# Ranking nanobody variants against a halobacterial DUF7344 protein

The target, a DUF7344 domain-containing protein from Halobacteria: MSAKKSVEAGDSLSELFDALRHVYRRRILMTVAQQNSQDEDDITSESIADGNDDALEHLQLELYHIHLPKLADAGFIDWDRDSGVITRGPRFGEIEPLLRLMHNHQDELPDDWP

The starting nanobody: EVQLVESGGGLVQPGRSLTLSCAASGFFNIDDLSGWYRQAPGKQRELVAAILDPLTFIGDSVKGRFTISRDNAKNSIYLQMNSLRPEDTALYYCVRLELGKPGGGAKVWGQGTQVTVSS

The two are predicted to dock like this:
Amino acid sequence: MSAKKSVEAGDSLSELFDALRHVYRRRILMTVAQQNSQDEDDITSESIADGNDDALEHLQLELYHIHLPKLADAGFIDWDRDSGVITRGPRFGEIEPLLRLMHNHQDELPDDWP
Amino acid sequence: EVQLVESGGGLVQPGRSLTLSCAASGFFNIDDLSGWYRQAPGKQRELVAAILDPLTFIGDSVKGRFTISRDNAKNSIYLQMNSLRPEDTALYYCVRLELGKPGGGAKVWGQGTQVTVSS
Repeated sequence: MSAKKSVEAGDSLSELFDALRHVYRRRILMTVAQQNSQDEDDITSESIADGNDDALEHLQLELYHIHLPKLADAGFIDWDRDSGVITRGPRFGEIEPLLRLMHNHQDELPDDWP
Repeated sequence: EVQLVESGGGLVQPGRSLTLSCAASGFFNIDDLSGWYRQAPGKQRELVAAILDPLTFIGDSVKGRFTISRDNAKNSIYLQMNSLRPEDTALYYCVRLELGKPGGGAKVWGQGTQVTVSS
């Protein structure tokens, strides 16, 4: 999160794409977008690139110190650290249309979308 | 003290399905990062699935065939294994990494449940 407080119009789309640049953040956002959805099976499983003995610890560090804080600080998710619950944040409505646009055209995106 | 108990392993034919279960005794903690490792003879242990509700993570080698889920009321996680192959033969371990201070959580392992895929 590095949005400038004094610049809003030109930076809004960039902020959305910054949130979407990393695969874990895309999958977090899509999972949150599909919470309470009546749609079929979602596509929320993320690939584990290196499944060695340290993989779970590396995943913990990335999620808890980089990706979840970044999305929460931007307001796209609410992350209750006491309960572990991840839900839509107050600014989720700003990124949700882009998520839906990409989801609806996922056949035109790389196979590992989201 | 927390203990993890796996169940559901066994001998199955290729193409069949199994569901592994892992129940945690002791403390209920819904915000732990949990998952399944497997180790085949002569190979390194491999993380095949992890869950931090509602997020799930699946290893490349089993993507599309395995899914992971959590039942918070039963303090349990499950590994659904579909379209099993002989290469999936391994000892499967449930693991839980306590959330807490960064890098400070204890890693808890189950004793493992054997899955053997063979005709």

The site centered on a target helix carrying L56, E57, L59, Q60, L63 and Y64, with the preceding loop from S45 to D53. Beside these lay a second helix bearing I28 and T31, and a strand around I86.

All structures and outcomes here were computed, so every statement about binding is a prediction from a modeled interface. Each round was compared with the reference, meaning the best design so far. Numbering is sequential along each chain and follows no antibody scheme.

## CDR2 and its CDR1 neighbors

Round 1 changed F to Y at position 57 in the binder's CDR2, where the phenylalanine sat against target Y24, E46, I48, L59 and L63. This was predicted to be very harmful. The variant had no reliable pose, but the added hydroxyl may have been hard to accommodate among mostly nonpolar side chains.

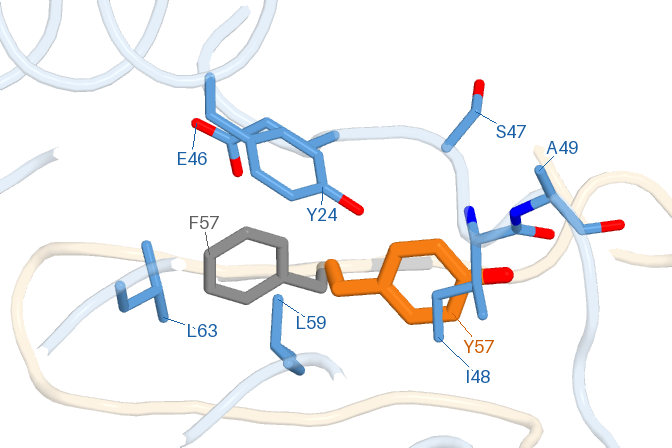
F to Y at position 57, overlaid on the reference pose, with the old side chain gray, the new one orange and target residues including I48, L59 and L63 blue. Throughout, dashed lines are the polar contacts of just the one model drawn; some don't hold up in repeat predictions, and the text doesn't count them.

Round 2 tried F to N at position 57, replacing the same ring beside target I48, L59 and L63. The edit was expected to hurt badly, and the binder could not be placed with confidence. A small polar amide probably made a poor substitute for a broad hydrophobic surface.

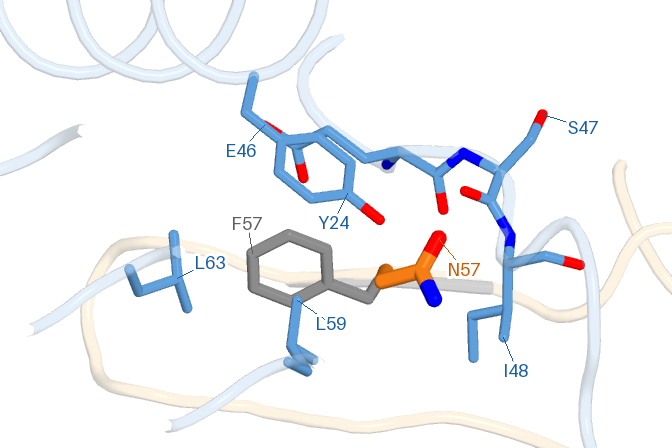
F to N at position 57, overlaid on the reference pose near target Y24, I48, L59 and L63.

In round 3, F to I at position 57 put a branched aliphatic side chain in that pocket. It was predicted to be harmful, though less so than tyrosine or asparagine. The pose remained uncertain, but the ranking suggested that staying nonpolar preserved part of the ring's contribution.

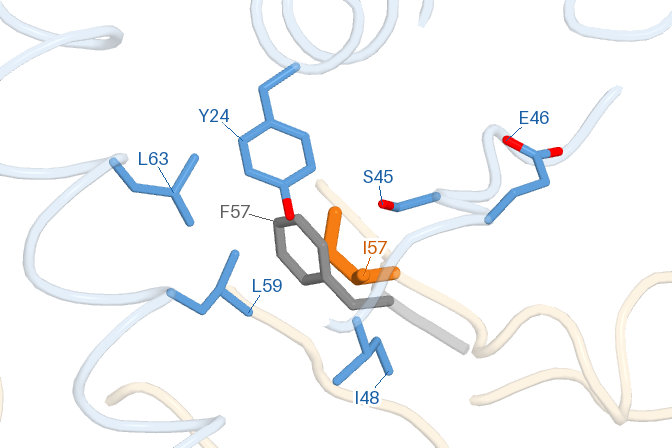
F to I at position 57, with target Y24, E46, I48, L59 and L63.

Round 4 combined L to I at position 33 with F to Y at position 57. The binder's L33, in CDR1, had rested on target L56, L59 and Q60, sharing L59 with F57. The pair was expected to hurt severely and gave no dependable pose. Tyrosine alone had already been very costly, so the effect at position 33 could not be separated.

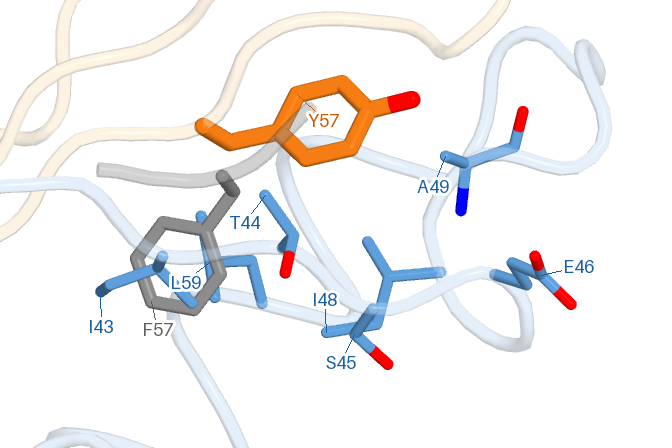
F to Y at position 57, with target S45, E46, I48 and L59.

Round 5 changed L to E at position 55, a CDR2 leucine nestled against target I28, T31 and I86. A strongly harmful effect was predicted. No trustworthy contacts emerged, although pushing a carboxylate into this largely nonpolar patch would plausibly strip away its water with little in return.

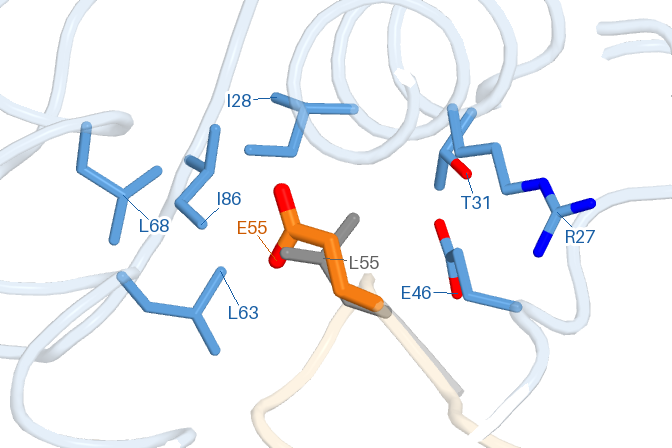
L to E at position 55, overlaid on the reference pose near target R27, I28, T31 and I86.

Round 6 made D to R at position 31 in CDR1, where the aspartate only brushed target Y64 and R81 through G84. This was predicted to be harmless but no real gain, and it was not kept. The arginine lay against target D82, S83 and G84, while its backbone hydrogen-bonded to Y64. This peripheral position apparently tolerated either charge.

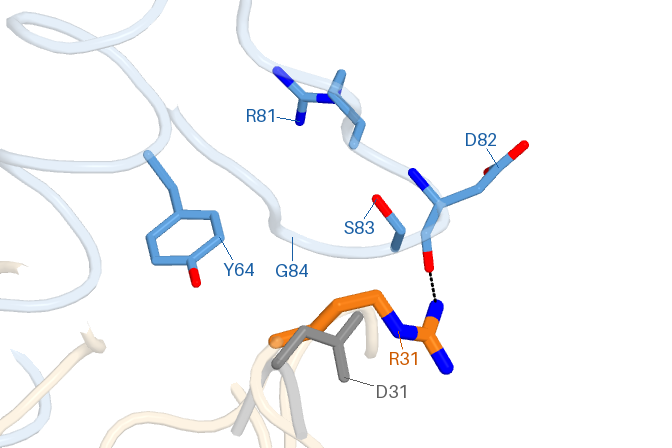
D to R at position 31, with target Y64, R81, D82, S83 and G84.

Round 7 paired L to R at position 55 with F to Y at position 57, altering both the contact with target I28, T31 and I86 and the one around I48. Together they were expected to hurt greatly, and the pose was unresolved. Both added polarity to hydrophobic contacts, but arginine's own share was unknown.

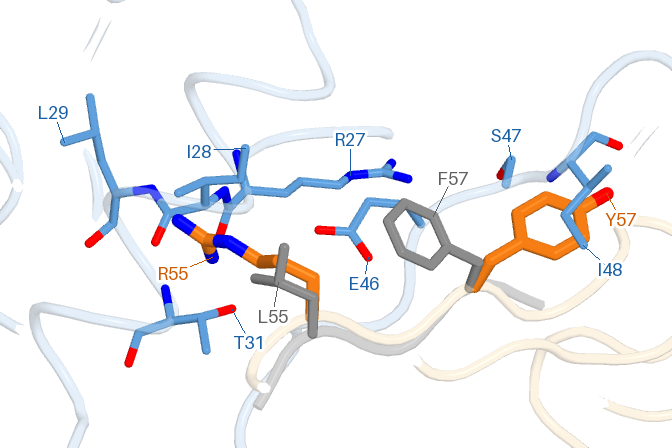
L to R at position 55 and F to Y at position 57, overlaid on the reference pose near target R27, I28, T31, E46 and I48.

Round 8 tested F to M at position 57, replacing the ring that reached from target Y24 to L63. The edit was predicted to be harmful. Methionine still touched target E46, I48 and L59 but missed Y24 and L63, and binder I58 came away from target S45. The flexible nonpolar chain seemed to fill the pocket only partly.

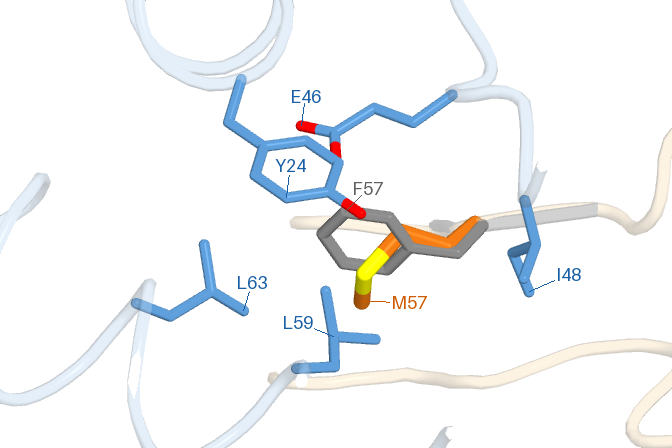
F to M at position 57, with target Y24, E46, I48, L59 and L63.

Round 9 introduced L to H at position 55, in place of the leucine on target I28, T31 and I86. This was expected to hurt a great deal, and no pose was convincing. Taken with glutamate, histidine suggested that the patch disfavored polar side chains even without a fixed charge. The starting design remained the reference.

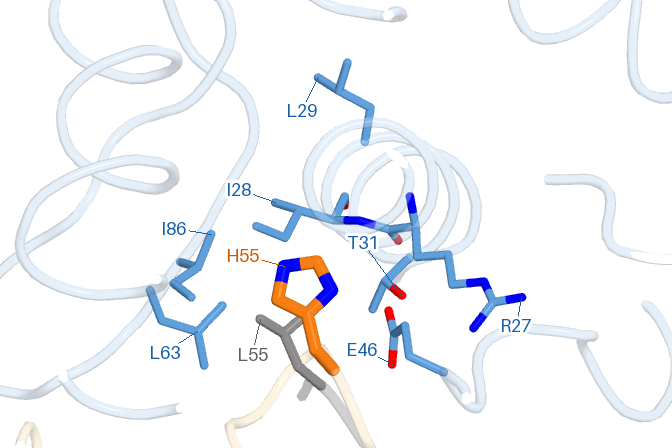
L to H at position 55, overlaid on the reference pose near target I28, T31, L63 and I86.

## CDR3 along the central helix

Round 10 changed K to D at position 107 in CDR3. The lysine had formed a salt bridge with target E57 and a hydrogen bond to the backbone of target D53. Reversing its charge was predicted to be very harmful. The pose was unreliable, but the likely cause was repulsion from two acidic residues where there had been attraction.

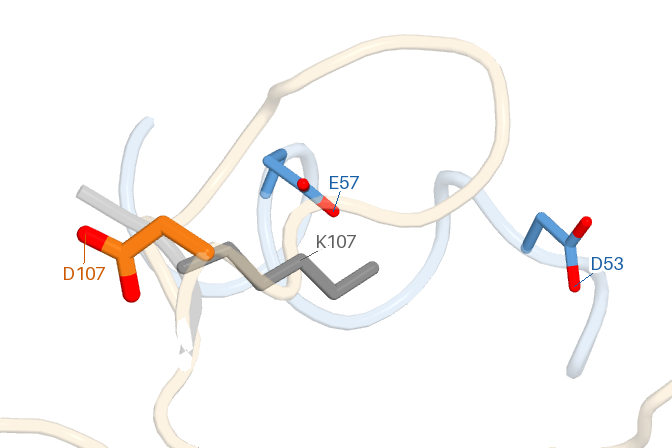
K to D at position 107, overlaid on the reference pose near target D53 and E57.

Round 11 made G to P at position 105, a CDR3 glycine with no consistent target contact. The edit was expected to help, and this variant became the reference. Proline only grazed target Q60, and binder L99 lost its contact with target Y64, so the contacts did not explain the gain. Proline may have restricted the loop to a suitable shape.

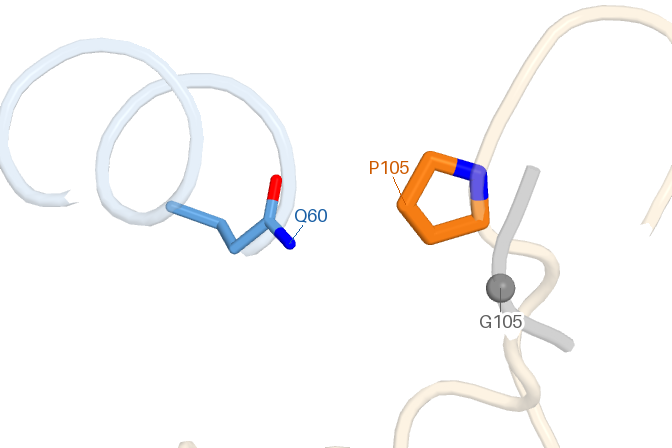
G to P at position 105, with target Q60.

Round 12 repeated K to D at position 107 with P105 in place, the lysine still engaging target D53 and E57. Again it was expected to hurt severely, with no credible pose. Whatever the proline contributed apparently could not offset the charge mismatch.

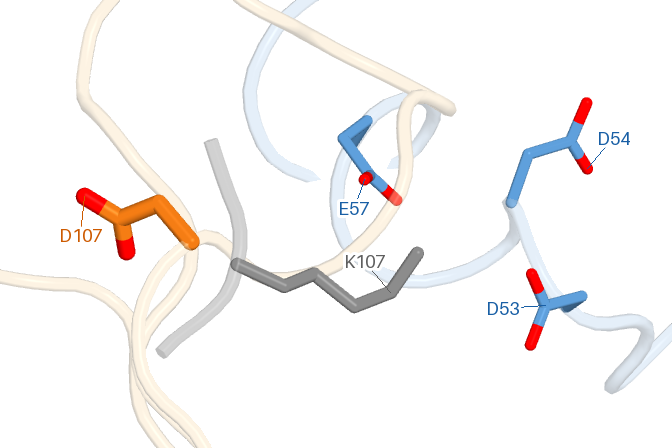
K to D at position 107, with target D53, D54 and E57.

## The central pocket and flanking target loops

Round 13 applied F to I at position 57 to this reference, whose ring still met target Y24, E46, I48, L59 and L63. It was predicted to be harmful. Isoleucine retained only I48 and L59, and binder L55 shifted from target T31 toward R27 and L63. Binder T56 lost its backbone hydrogen bond with target E46, and binder R45 its salt bridge with target D53. An underfilled pocket may have unsettled the wider interface.

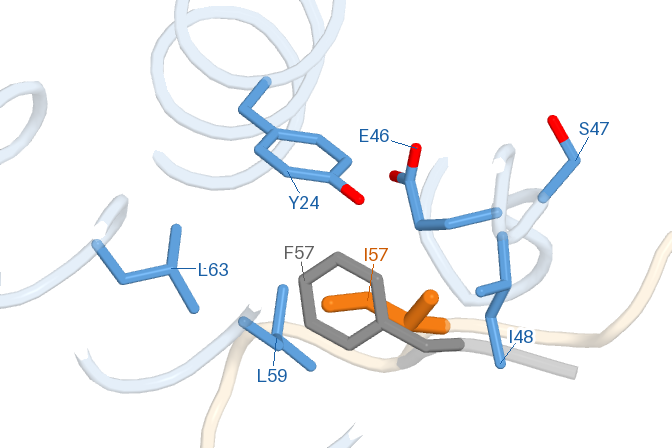
F to I at position 57, with target Y24, E46, S47, I48, L59 and L63.

Round 14 changed I to P at position 30 in CDR1, where the isoleucine had no persistent target contact in this reference. The edit was predicted to be helpful and was carried forward. P30 rested on target S83, while binder D31 gained a salt bridge with target R81 and a hydrogen bond from its backbone to target Y64. The proline probably worked partly by positioning its neighbor.

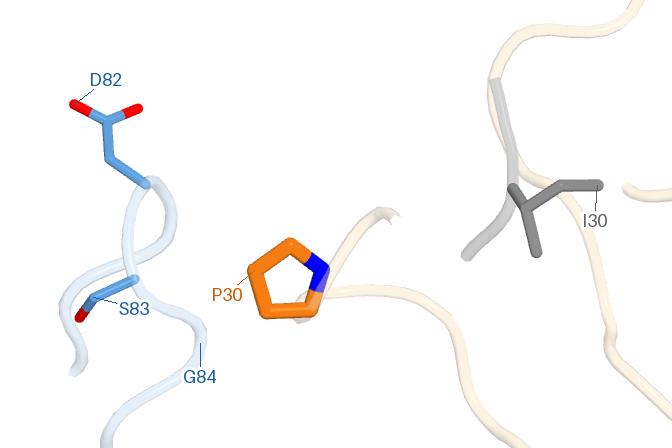
I to P at position 30, with the earlier binder overlaid on the new pose near target D82, S83 and G84.

Round 15 tried I to Y at position 58, a CDR2 residue that touched target S45 and paired its backbone with those of E46 and I48. The edit was expected neither to help nor to hurt, and the reference stood. Tyrosine kept the S45 contact but lost the pairing, and hydrogen bonds from binder T56 to target S45 and from binder D60 to target I48 also disappeared. The contacts did not explain why these losses cost so little.

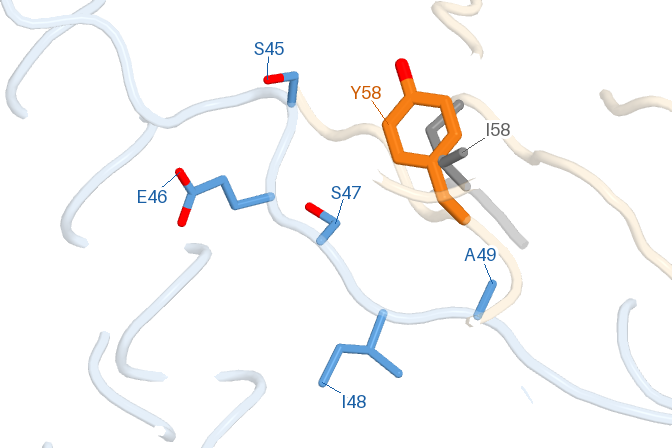
I to Y at position 58, with target S45 through A49.

Round 16 revisited F to Y at position 57 with both prolines present and the ring against target E46, I48, L59 and L63. Once more it was predicted to be very harmful, leaving the pose in doubt. The pocket's apparent intolerance of a hydroxyl had outlasted the edits to the other loops.

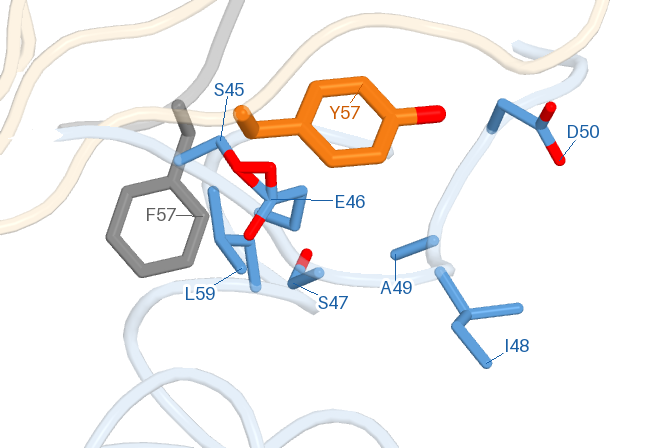
F to Y at position 57, with target E46, S47, I48, A49 and L59.

## Around target Y64 and Q60

Round 17 combined L to Y at position 52 with P to G at position 54, both in CDR2. The leucine had touched target Y64 and I86, and the proline target T31, Q35 and I86. The pair was expected to help, and both edits entered the reference.

Y52 kept the leucine's partners, added target L68, W79 and G84, and hydrogen-bonded to W79, whereas G54 merely skimmed T31. Binder D53 gained contact with target V85 and a hydrogen bond to the I86 backbone, and the backbone of binder L33 bonded to target Y64. The larger ring plausibly filled spare room while glycine let the loop settle against the strand, but neither edit was tested alone.

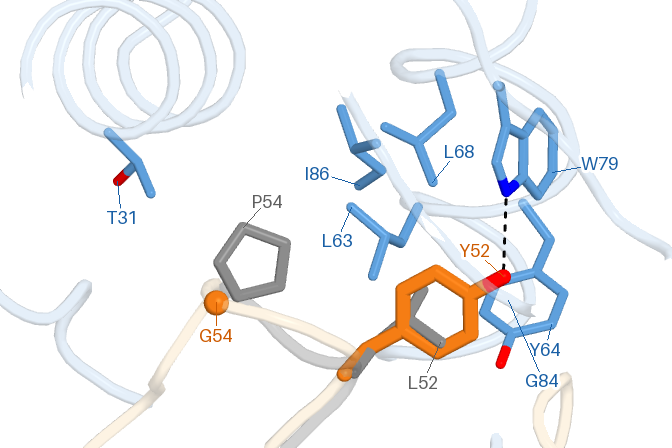
L to Y at position 52 and P to G at position 54, with target T31, Y64, L68, W79, G84 and I86.

Round 18 changed P to Y at position 105, where the CDR3 proline made only glancing contact with target Q60. This was predicted to be very harmful, so proline stayed. Tyrosine lay against Q60 and hydrogen-bonded to it, but binder L55 lost target L63 and binder I58 lost target S45. Since proline outranked both glycine and tyrosine, loop shape probably mattered more here than direct contact.

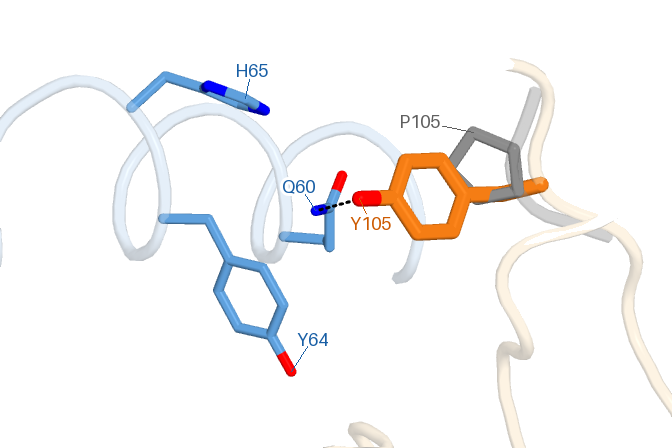
P to Y at position 105, with target Q60, Y64 and H65.

## The whole interface

The best design overall: EVQLVESGGGLVQPGRSLTLSCAASGFFNPDDLSGWYRQAPGKQRELVAAIYDGLTFIGDSVKGRFTISRDNAKNSIYLQMNSLRPEDTALYYCVRLELGKPGGPAKVWGQGTQVTVSS

It carried I to P at position 30, L to Y at position 52, P to G at position 54 and G to P at position 105. Together these were expected to help greatly relative to the start.

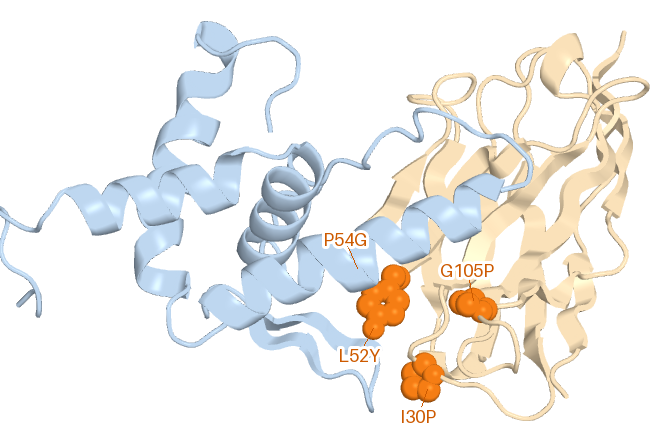
The final complex, with the target pale blue, the binder pale orange and side chains that differ from the start as orange spheres.

The predictions favored a hydrophobic CDR2 core, with binder F57 against target I48, L59 and L63, and binder L55 against target I28, T31 and I86. They also favored positively charged K107 beside target E57, Y52 reaching target W79 in combination with G54, and prolines at binder positions 30 and 105, probably for loop shape. Binder L33, Y37, L47, V95 and L97 surrounded target L56, though none was edited alone. Binder positions 31 and 58 each tolerated the one alternative tried.

The predictions argued against polar side chains at binder positions 55 and 57, aliphatic replacements for the ring at 57, an acid at 107, and trading the proline at 105 for tyrosine, even with its extra hydrogen bond.